Designing a minibinder against a Bradyrhizobium NTF2 family protein

The target is a nuclear transport factor 2 (NTF2) family protein from Bradyrhizobium, possibly a single domain of it.

Target sequence: MFYFEVIAGHKSDEPMEIPTPAERDALFEEFARALFKHDMEALYRVVSPEFVWRYHDGVSPEVVLVGREAILKHLEEKKTFFATSRFHEIVYHHLPVVSFMTFGVSEIVRSTGERREQHGIEHYTFEGGKIATKDVYRKPIIR

The starting design is an 88-residue minibinder: SKEEYIKIGKKLLNKLSELQDELLEKYDFDPDKPKDIYDALEDMIEAVAKVIAKLKKGEKLSKKDIEKLIKKARKLIKDVEKVLEALN

The predicted pose of the binder on its target:
């Protein structure tokens, strides 16, 4: 935790490295909007310059996405593969220095009409008042 | 033919999903605000996707039922397009 000198005047205007829960909610709102629109300029206003997106699918090695081109390519590939990708029961859990998002997601494969259901958790860290990492964990819902 | 129905179904699926995305953008990504329209799109998307999947598996489906679904999907598309146009 940053401590500011309080003896004869506060330095309350210095930005905190770790955003408050309210600030995180605002970051996540714009982050989600940017990802939905595939808007890399908007995305990089709310993530750190060295933002890292990690995920595993439970079978393949970890995939690591860094930079505008890699992220945009990933978003475009998912949009081509899935006709819909719909998140539900989204809940943010703000801890002192990290946040988690829990969710369900329903996806329909464009070419086959197959419906896939998953539950997931995303782990978020922060740097310079912005989102630093997104680490994705999903599991399929088998029926 | 089965192949033609699959082709039509994919076109409908693409259009329905595009409209649902546009609807979400208009309502700030809150599906509960346009709940009736959002749910109608979701139901139709699922119905069309199921038909595509069953046809690709070789399941025998009623031609009458498929054509009824196509008509309903096309009507919904027109109705939602009117709503989205009005929301400018």
């Amino acid at each position: 935790m940053f401590y500011f000198e309080v003896i004869a005047g506060h330095k309350s205007d210095e930005p905190m490295e770790i955003p408050t829960p309210a600030e995180r909610d605002a970051l996540f709102e714009e982050f989600a909007r940017a990802l939905f629109k595939h808007d890399m300029e908007a995305l990089y206003r709310v993530v750190s310059p060295e933002f890292v997106w990690r995920y595993h699918d439970g079978v393949s090695p970890e995939v690591v996405l860094v930079g505008r081109e890699a992220i945009l390519k990933h978003l475009e590939e998912k949009k081509t593969f899935f006709a819909t990708s719909r998140f539900h029961e989204i809940v943010y859990h703000h801890l002192p220095v990290v946040s988690f998002m829990t969710f369900g997601v329903s996806e329909i494969v464009r070419s086959t009409g197959e419906r896939r259901e998953q539950h997931g958790i995303e782990h978020y860290t922060f740097e310079g008042g912005k989102i630093a990492t997104k680490d994705v964990y999903r599991k399929p819902i088998i029926r | 033919s089965k192949e033609e129905y699959i082709k039509i179904g994919k076109k409908l699926l693409n259009k329905l999903s595009e409209l649902q995305d546009e609807l979400l953008e208009k309502y700030d990504f809150d599906p509960d605000k346009p709940k009736d329209i959002y749910d109608a799109l979701e139901d139709m998307i699922e119905a069309v996707a199921k038909v595509i999947a069953k046809l690709k598996k070789g399941e025998k489906l009623s031609k009458k039922d498929i054509e009824k679904l196509i008509k309903k999907a096309r009507k919904l598309i027109k109705d939602v397009e009117k709503v989205l146009e009005a929301l400018n």

The site on the target includes helical residues Arg33, Phe36, Lys37 and Lys79, strand residues Ala83, Thr84, Arg86, Ile108 and Gly113 to Arg115, and a loop from Arg110 to Thr112. The binder meets it with helices 1 and 2 and the loop between them. Every structure and outcome here is computed, and none has been measured. Each variant is built on the working design, the best so far, and compared with it.

(1) If the binder takes on F29H+A49Y, its engagement with the target will likely be severely impaired. The model finds no reliable placement for it. Binder loop residue Phe29 normally rests against target Arg33 and Phe36, and Ala49 in helix 2 against target Ile108 and Gly113. Histidine offers less hydrophobic surface and tyrosine needs far more room than alanine, so either could be responsible.

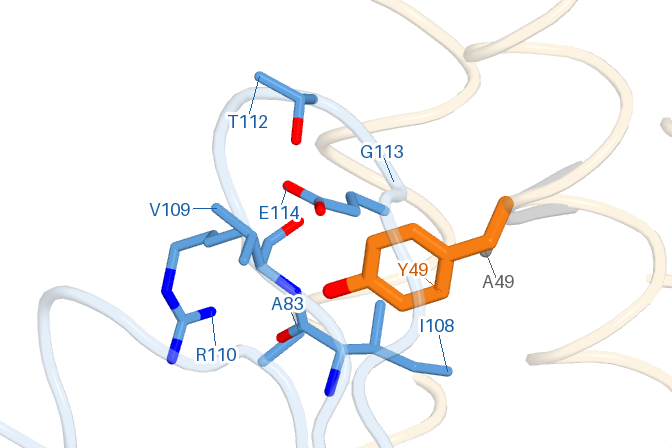
A49Y overlaid on the earlier pose near target Ile108 and Gly113, with the old side chain gray, the new one orange and target residues blue. The close-ups each come from a single predicted structure, whose polar contacts are dashed; the text counts only contacts that most of the models share.

(2) When E46R+A53P is applied, predicted binding should stay about the same. In helix 2, Glu46 had a salt bridge to target Arg115; arginine puts like charges together but hydrogen-bonds to the target's Gly113 backbone. Pro53 leans on target Thr112, which alanine only grazed. The binder shifts, losing its Lys10 and Leu13 contacts while gaining others, including a Glu25 salt bridge to target Lys37. These changes may cancel, and neither mutation is kept.

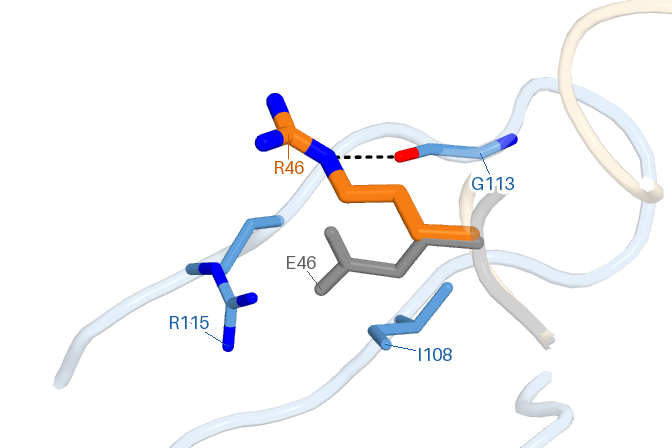
E46R near target Gly113 and Arg115, with the old binder overlaid on the new pose.

(3) E42D+I45V+A49M is predicted to weaken binding sharply, and no dependable complex emerges. All three positions are in helix 2. Glu42 hardly reached target Arg86, so I would look first at the others: valine trims the side chain covering target Thr84, and methionine may crowd target Ile108 and Gly113.

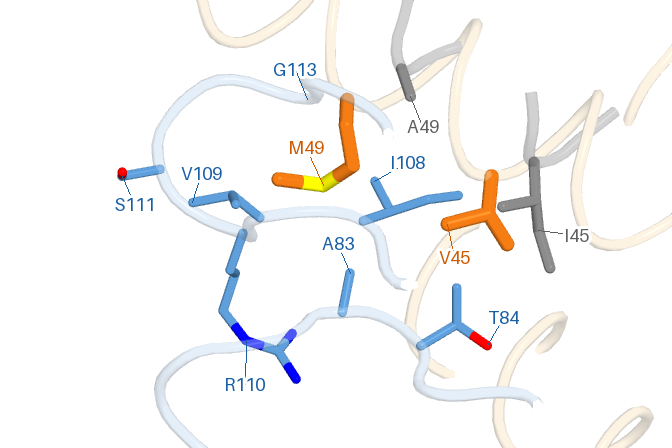
A49M and I45V with target Thr84, Ile108 and Gly113.

(4) The binder bearing D21W+E25W is expected to fall far short of the working design. Both helix 1 tryptophans find contacts, Trp21 with target Phe36 and Lys79, and Trp25 with target Phe36 and Lys37. But Asp21's salt bridges to target Lys79 and Arg86 disappear, and the binder shifts, pulling Lys10 off target Ser111. Aromatic surface seems a poor substitute for acids on this basic patch.

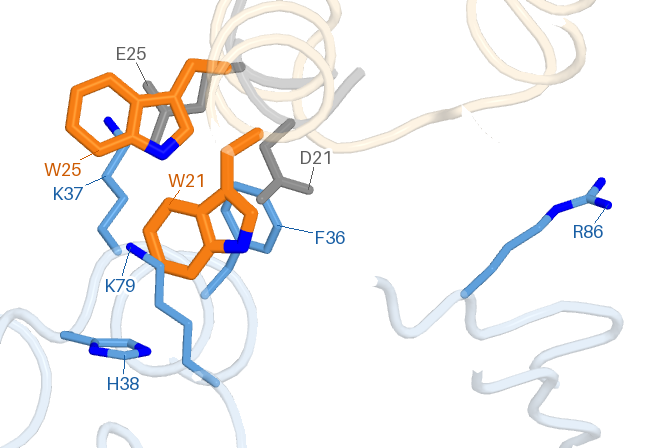
D21W and E25W with target Phe36, Lys37, Lys79 and Arg86.

(5) The way I see it, Q20T+E46A+A49Q is a large predicted loss for binding. The docking becomes uncertain. Threonine may be too short to keep the hydrogen bond from helix 1's Gln20 to target Arg86, alanine cannot pair with target Arg115, and glutamine adds bulk at position 49. Their effects cannot be separated.

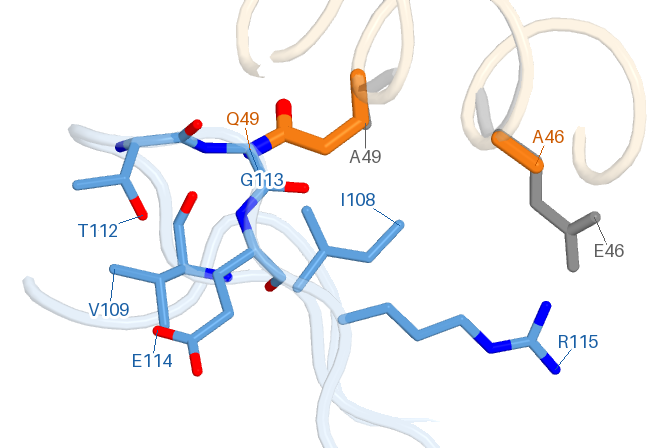
A49Q and E46A overlaid on the earlier pose near target Ile108, Gly113 and Arg115.

(6) With K56I, the binder is likely tighter than the working design. This helix 2 position lies against target Thr112 both before and after, so the contacts alone do not explain the gain. Plausibly, a branched hydrophobic side chain suits the threonine methyl better than a flexible, charged lysine does. K56I joins the working design.

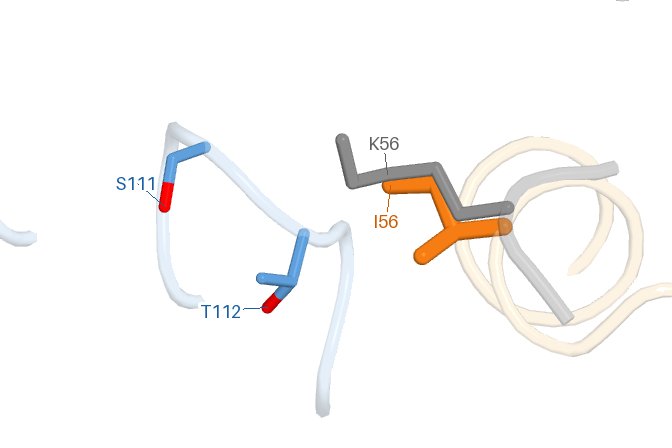
K56I beside target Ser111 and Thr112.

(7) If the binder takes on F29Y+E46M, its engagement will likely be much poorer. Tyr29 keeps the ring's contacts with target Arg33 and Phe36 and reaches target Lys37, which binder Glu25 no longer touches. Met46 lies along target Arg115 without a salt bridge. The lost charge pair is a tempting explanation, but variant 2 tolerated that loss, so the new hydroxyl may matter too.

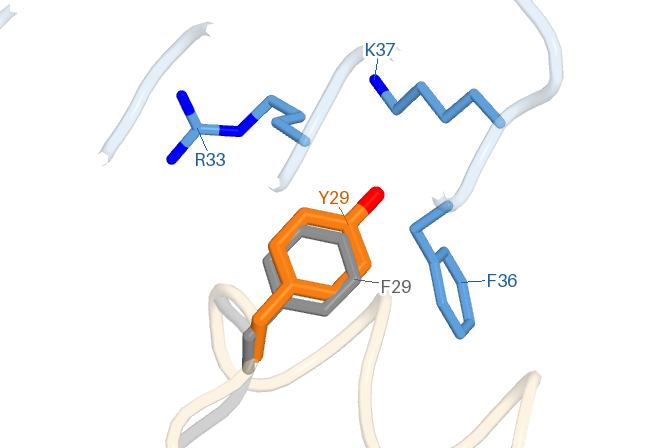
F29Y with target Arg33, Phe36 and Lys37.

(8) When K10S+A53I is applied, contact with the target should weaken drastically. No trustworthy pose remains. Lys10 in helix 1 lay against target Ser111 and hydrogen-bonded to its backbone, a reach serine probably cannot match. Ala53 by now makes a main-chain hydrogen bond with target Thr112, a close approach that branched isoleucine could obstruct.

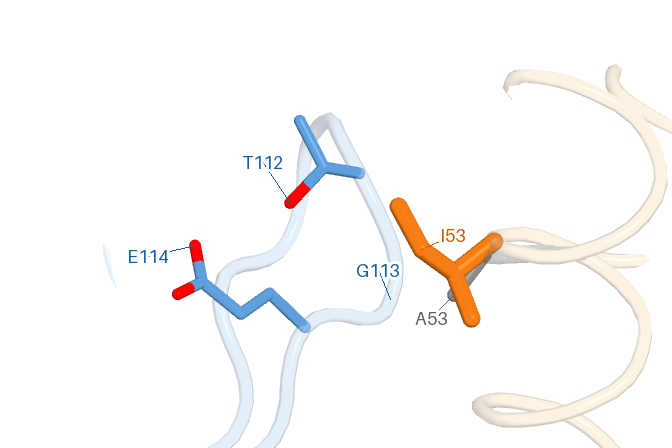
A53I overlaid on the earlier pose near target Thr112, Gly113 and Glu114.

(9) N14Q+D21L+E46I greatly weakens predicted binding, leaving the binder's position unresolved. Glutamine lengthens the helix 1 side chain that hydrogen-bonded to target Arg110. Leucine and isoleucine remove the acids facing target Lys79, Arg86 and Arg115. I suspect the lost charges, though no mutation is isolated here.

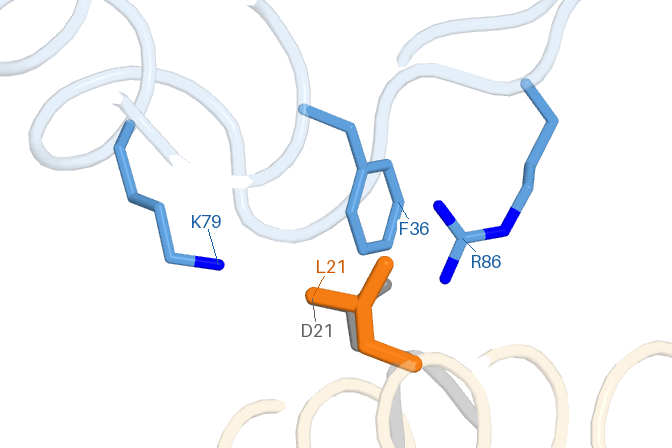
D21L overlaid on the earlier pose near target Phe36, Lys79 and Arg86.

(10) The binder bearing K10L is predicted to do far worse than the working design. This mutation alone leaves the model unsure where the binder sits. Leucine keeps some aliphatic surface but has no amine to donate a hydrogen bond to the target's Ser111 backbone. Like serine in variant 8, it suggests that lysine's reach and polar tip matter.

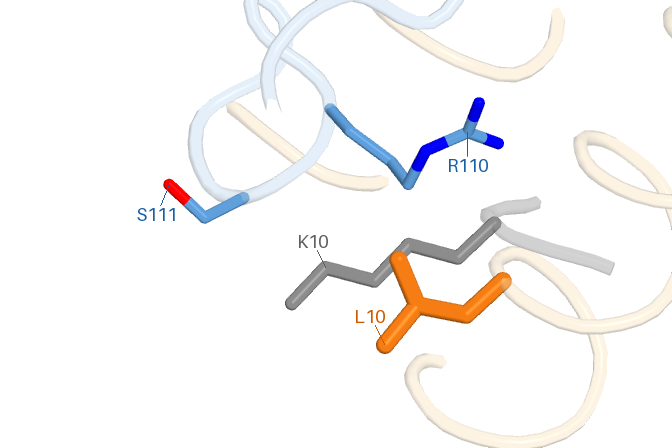
K10L beside target Arg110 and Ser111.

(11) I read L13Y+N14T+D21Y as a predicted loss for binding. The binder adopts a different pose. Helix 1's Leu13 had covered target Ala83, whereas Tyr13 only brushes target Arg86 and His88, and Thr14 has no lasting partner. Tyr21 leaves the basic patch for target Ile108, Arg115 and a hydrogen bond to the Gly113 backbone. These contacts apparently do not repay those given up.

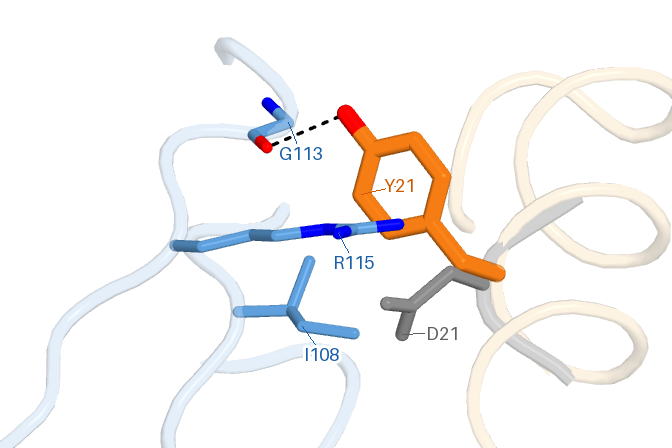
D21Y near target Ile108, Gly113 and Arg115, with the old binder overlaid on the new pose.

(12) With L13N+I45V+A49F, the binder is likely much looser. Asn13 loses touch with the target, Val45 moves from target Thr84 to Ile108, and Phe49 spreads over target Ala83, Arg110 and Gly113. The shift also breaks the hydrogen bonds from binder Lys10 and Gln20 to target Ser111 and Arg86. The large ring may fit only by displacing the binder.

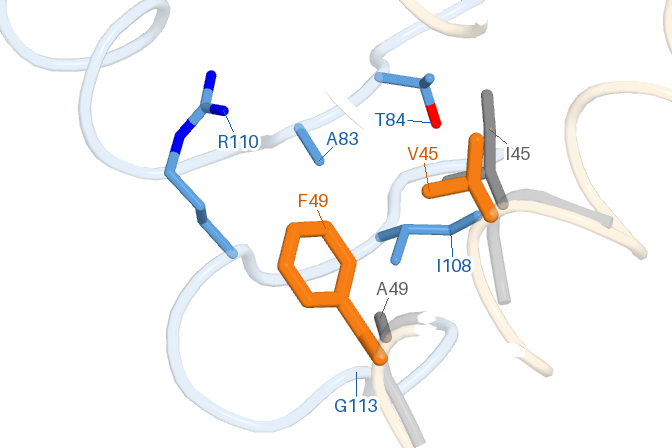
A49F and I45V near target Ala83, Thr84, Ile108 and Gly113, with the old binder overlaid on the new pose.

(13) If the binder takes on D21K, its engagement will likely be impaired. Lysine still touches target Phe36, but the salt bridges give way to a like charge beside target Lys79. Binder Ser17 and Gln20 also lose their hydrogen bonds to the target's Ala83 backbone and Arg86. As a single mutation, this is good evidence that position 21 favors an acid.

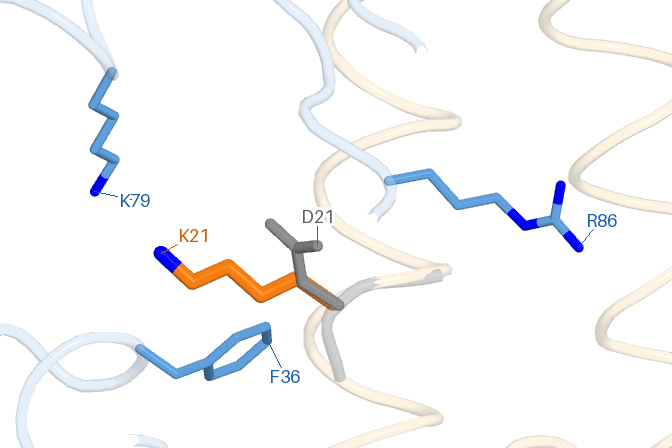
D21K with target Phe36, Lys79 and Arg86.

(14) When E46D+A53N is applied, contact with the target should strengthen. Asp46 keeps the salt bridge to target Arg115 on a shorter side chain. Asn53 retains the main-chain hydrogen bond with target Thr112, adds a side-chain bond to that residue's backbone, and settles against target Gly113. An amide suits exposed backbone, although aspartate may share the credit. Both mutations enter the working design.

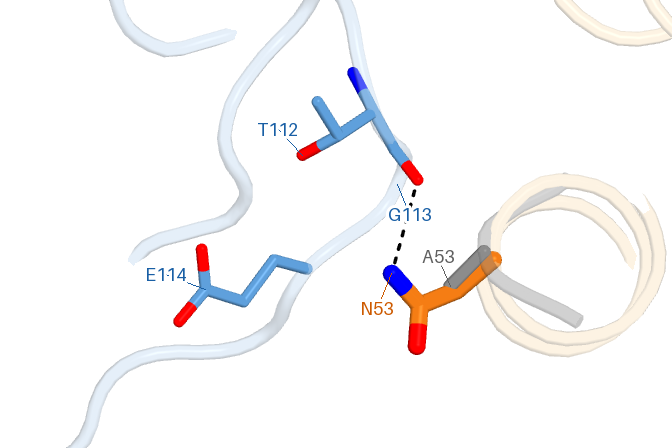
A53N with target Thr112, Gly113 and Glu114.

(15) I52T is predicted to weaken binding severely, and the complex is no longer well defined. Ile52 in helix 2 covered target Thr112 and Gly113. Threonine keeps the branching but is smaller and polar, so hydrophobic cover of this turn is probably what counts.

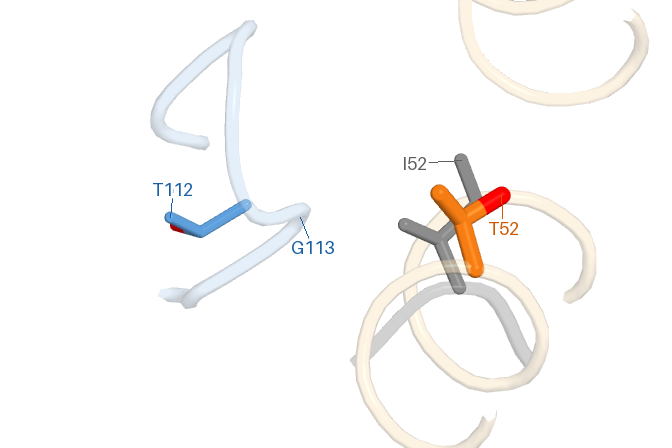
I52T beside target Thr112 and Gly113.

(16) The binder bearing N14S+S17A+K26A is expected to outperform the working design. Ser14 keeps the hydrogen bond to target Arg110. Position 17 only skims target Ala83, Thr84 and Arg86 as either serine or alanine, and position 26 makes no persistent contact. The contacts do not explain the gain, though the alanines might stabilize helix 1. All three mutations are carried forward.

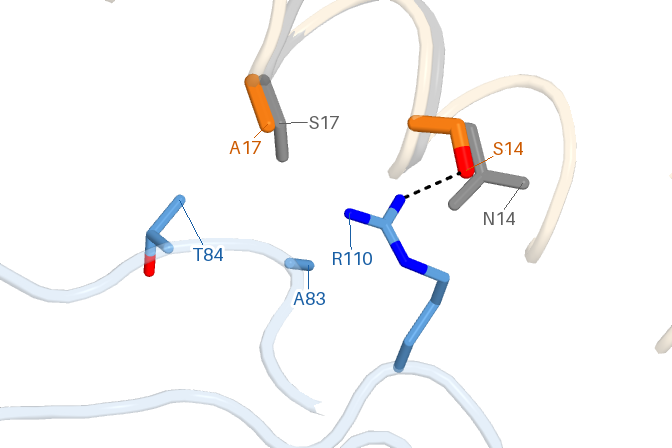
S17A and N14S with target Ala83, Thr84 and Arg110.

(17) To my eye, D21G+I56F is a loss for predicted binding. Glycine gives up the salt bridges to target Lys79 and Arg86 and scarcely meets Phe36. Binder Gln20 lets go of target Arg86, and binder Glu42 switches its salt bridge from target Arg115 to Arg86. Phe56 still contacts target Thr112, so the missing aspartate is my likelier suspect.

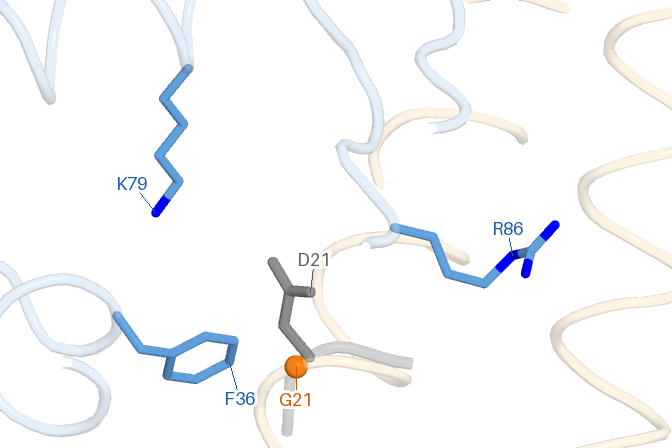
D21G with target Phe36, Lys79 and Arg86.

(18) With L13E, the binder is likely far looser, and the model cannot place it convincingly. Leucine gave target Ala83 a nonpolar partner, whereas glutamate would press a charge against that methyl group. A need for aliphatic contact here would also fit the results with tyrosine and asparagine.

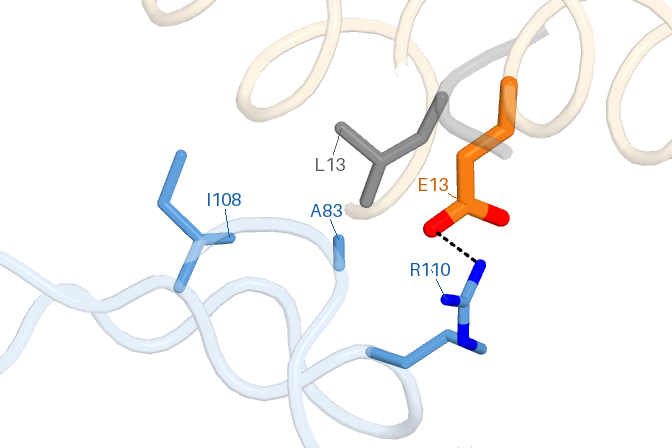
L13E with target Ala83, Ile108 and Arg110.

The best design overall is variant 16, carrying N14S+S17A+K26A+E46D+A53N+K56I. It is predicted to bind far better than the start, with a confidently modelled interface.

Final sequence: SKEEYIKIGKKLLSKLAELQDELLEAYDFDPDKPKDIYDALEDMIDAVAKVINKLIKGEKLSKKDIEKLIKKARKLIKDVEKVLEALN

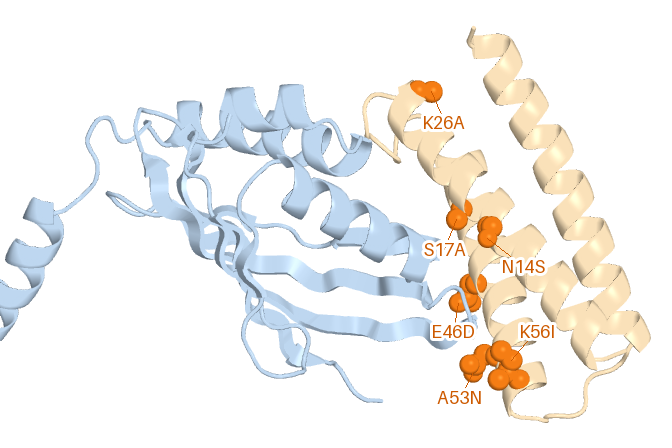
The final complex, with the target pale blue, the binder pale orange and side chains that differ from the start as orange spheres.

The predictions favor a binder that holds the target's turn from Arg110 to Gly113 with both hydrogen bonds and hydrophobic cover. Binder Lys10 and Asn53 bond to its backbone, Ser14 bonds to Arg110, and Ile52 and Ile56 lie against Thr112. Nearby, binder Leu13 and Ile45 give target Ala83 and Thr84 aliphatic partners. Position 49 seems to need a small residue, although larger ones were only tried alongside other mutations.

The target's basic residues are best met by acids, above all binder Asp21 between Lys79 and Arg86, with Gln20 also bonding to Arg86. Binder Glu25 pairs with target Lys37, Asp28 with Arg33, and Glu42 and Asp46 with Arg115, though the charge at 46 is less clearly required. Binder Leu24 and Phe29 cover target Phe36. The predictions argue against removing the acid at 21, replacing Lys10, making 13 or 52 polar, or adding bulk at 49.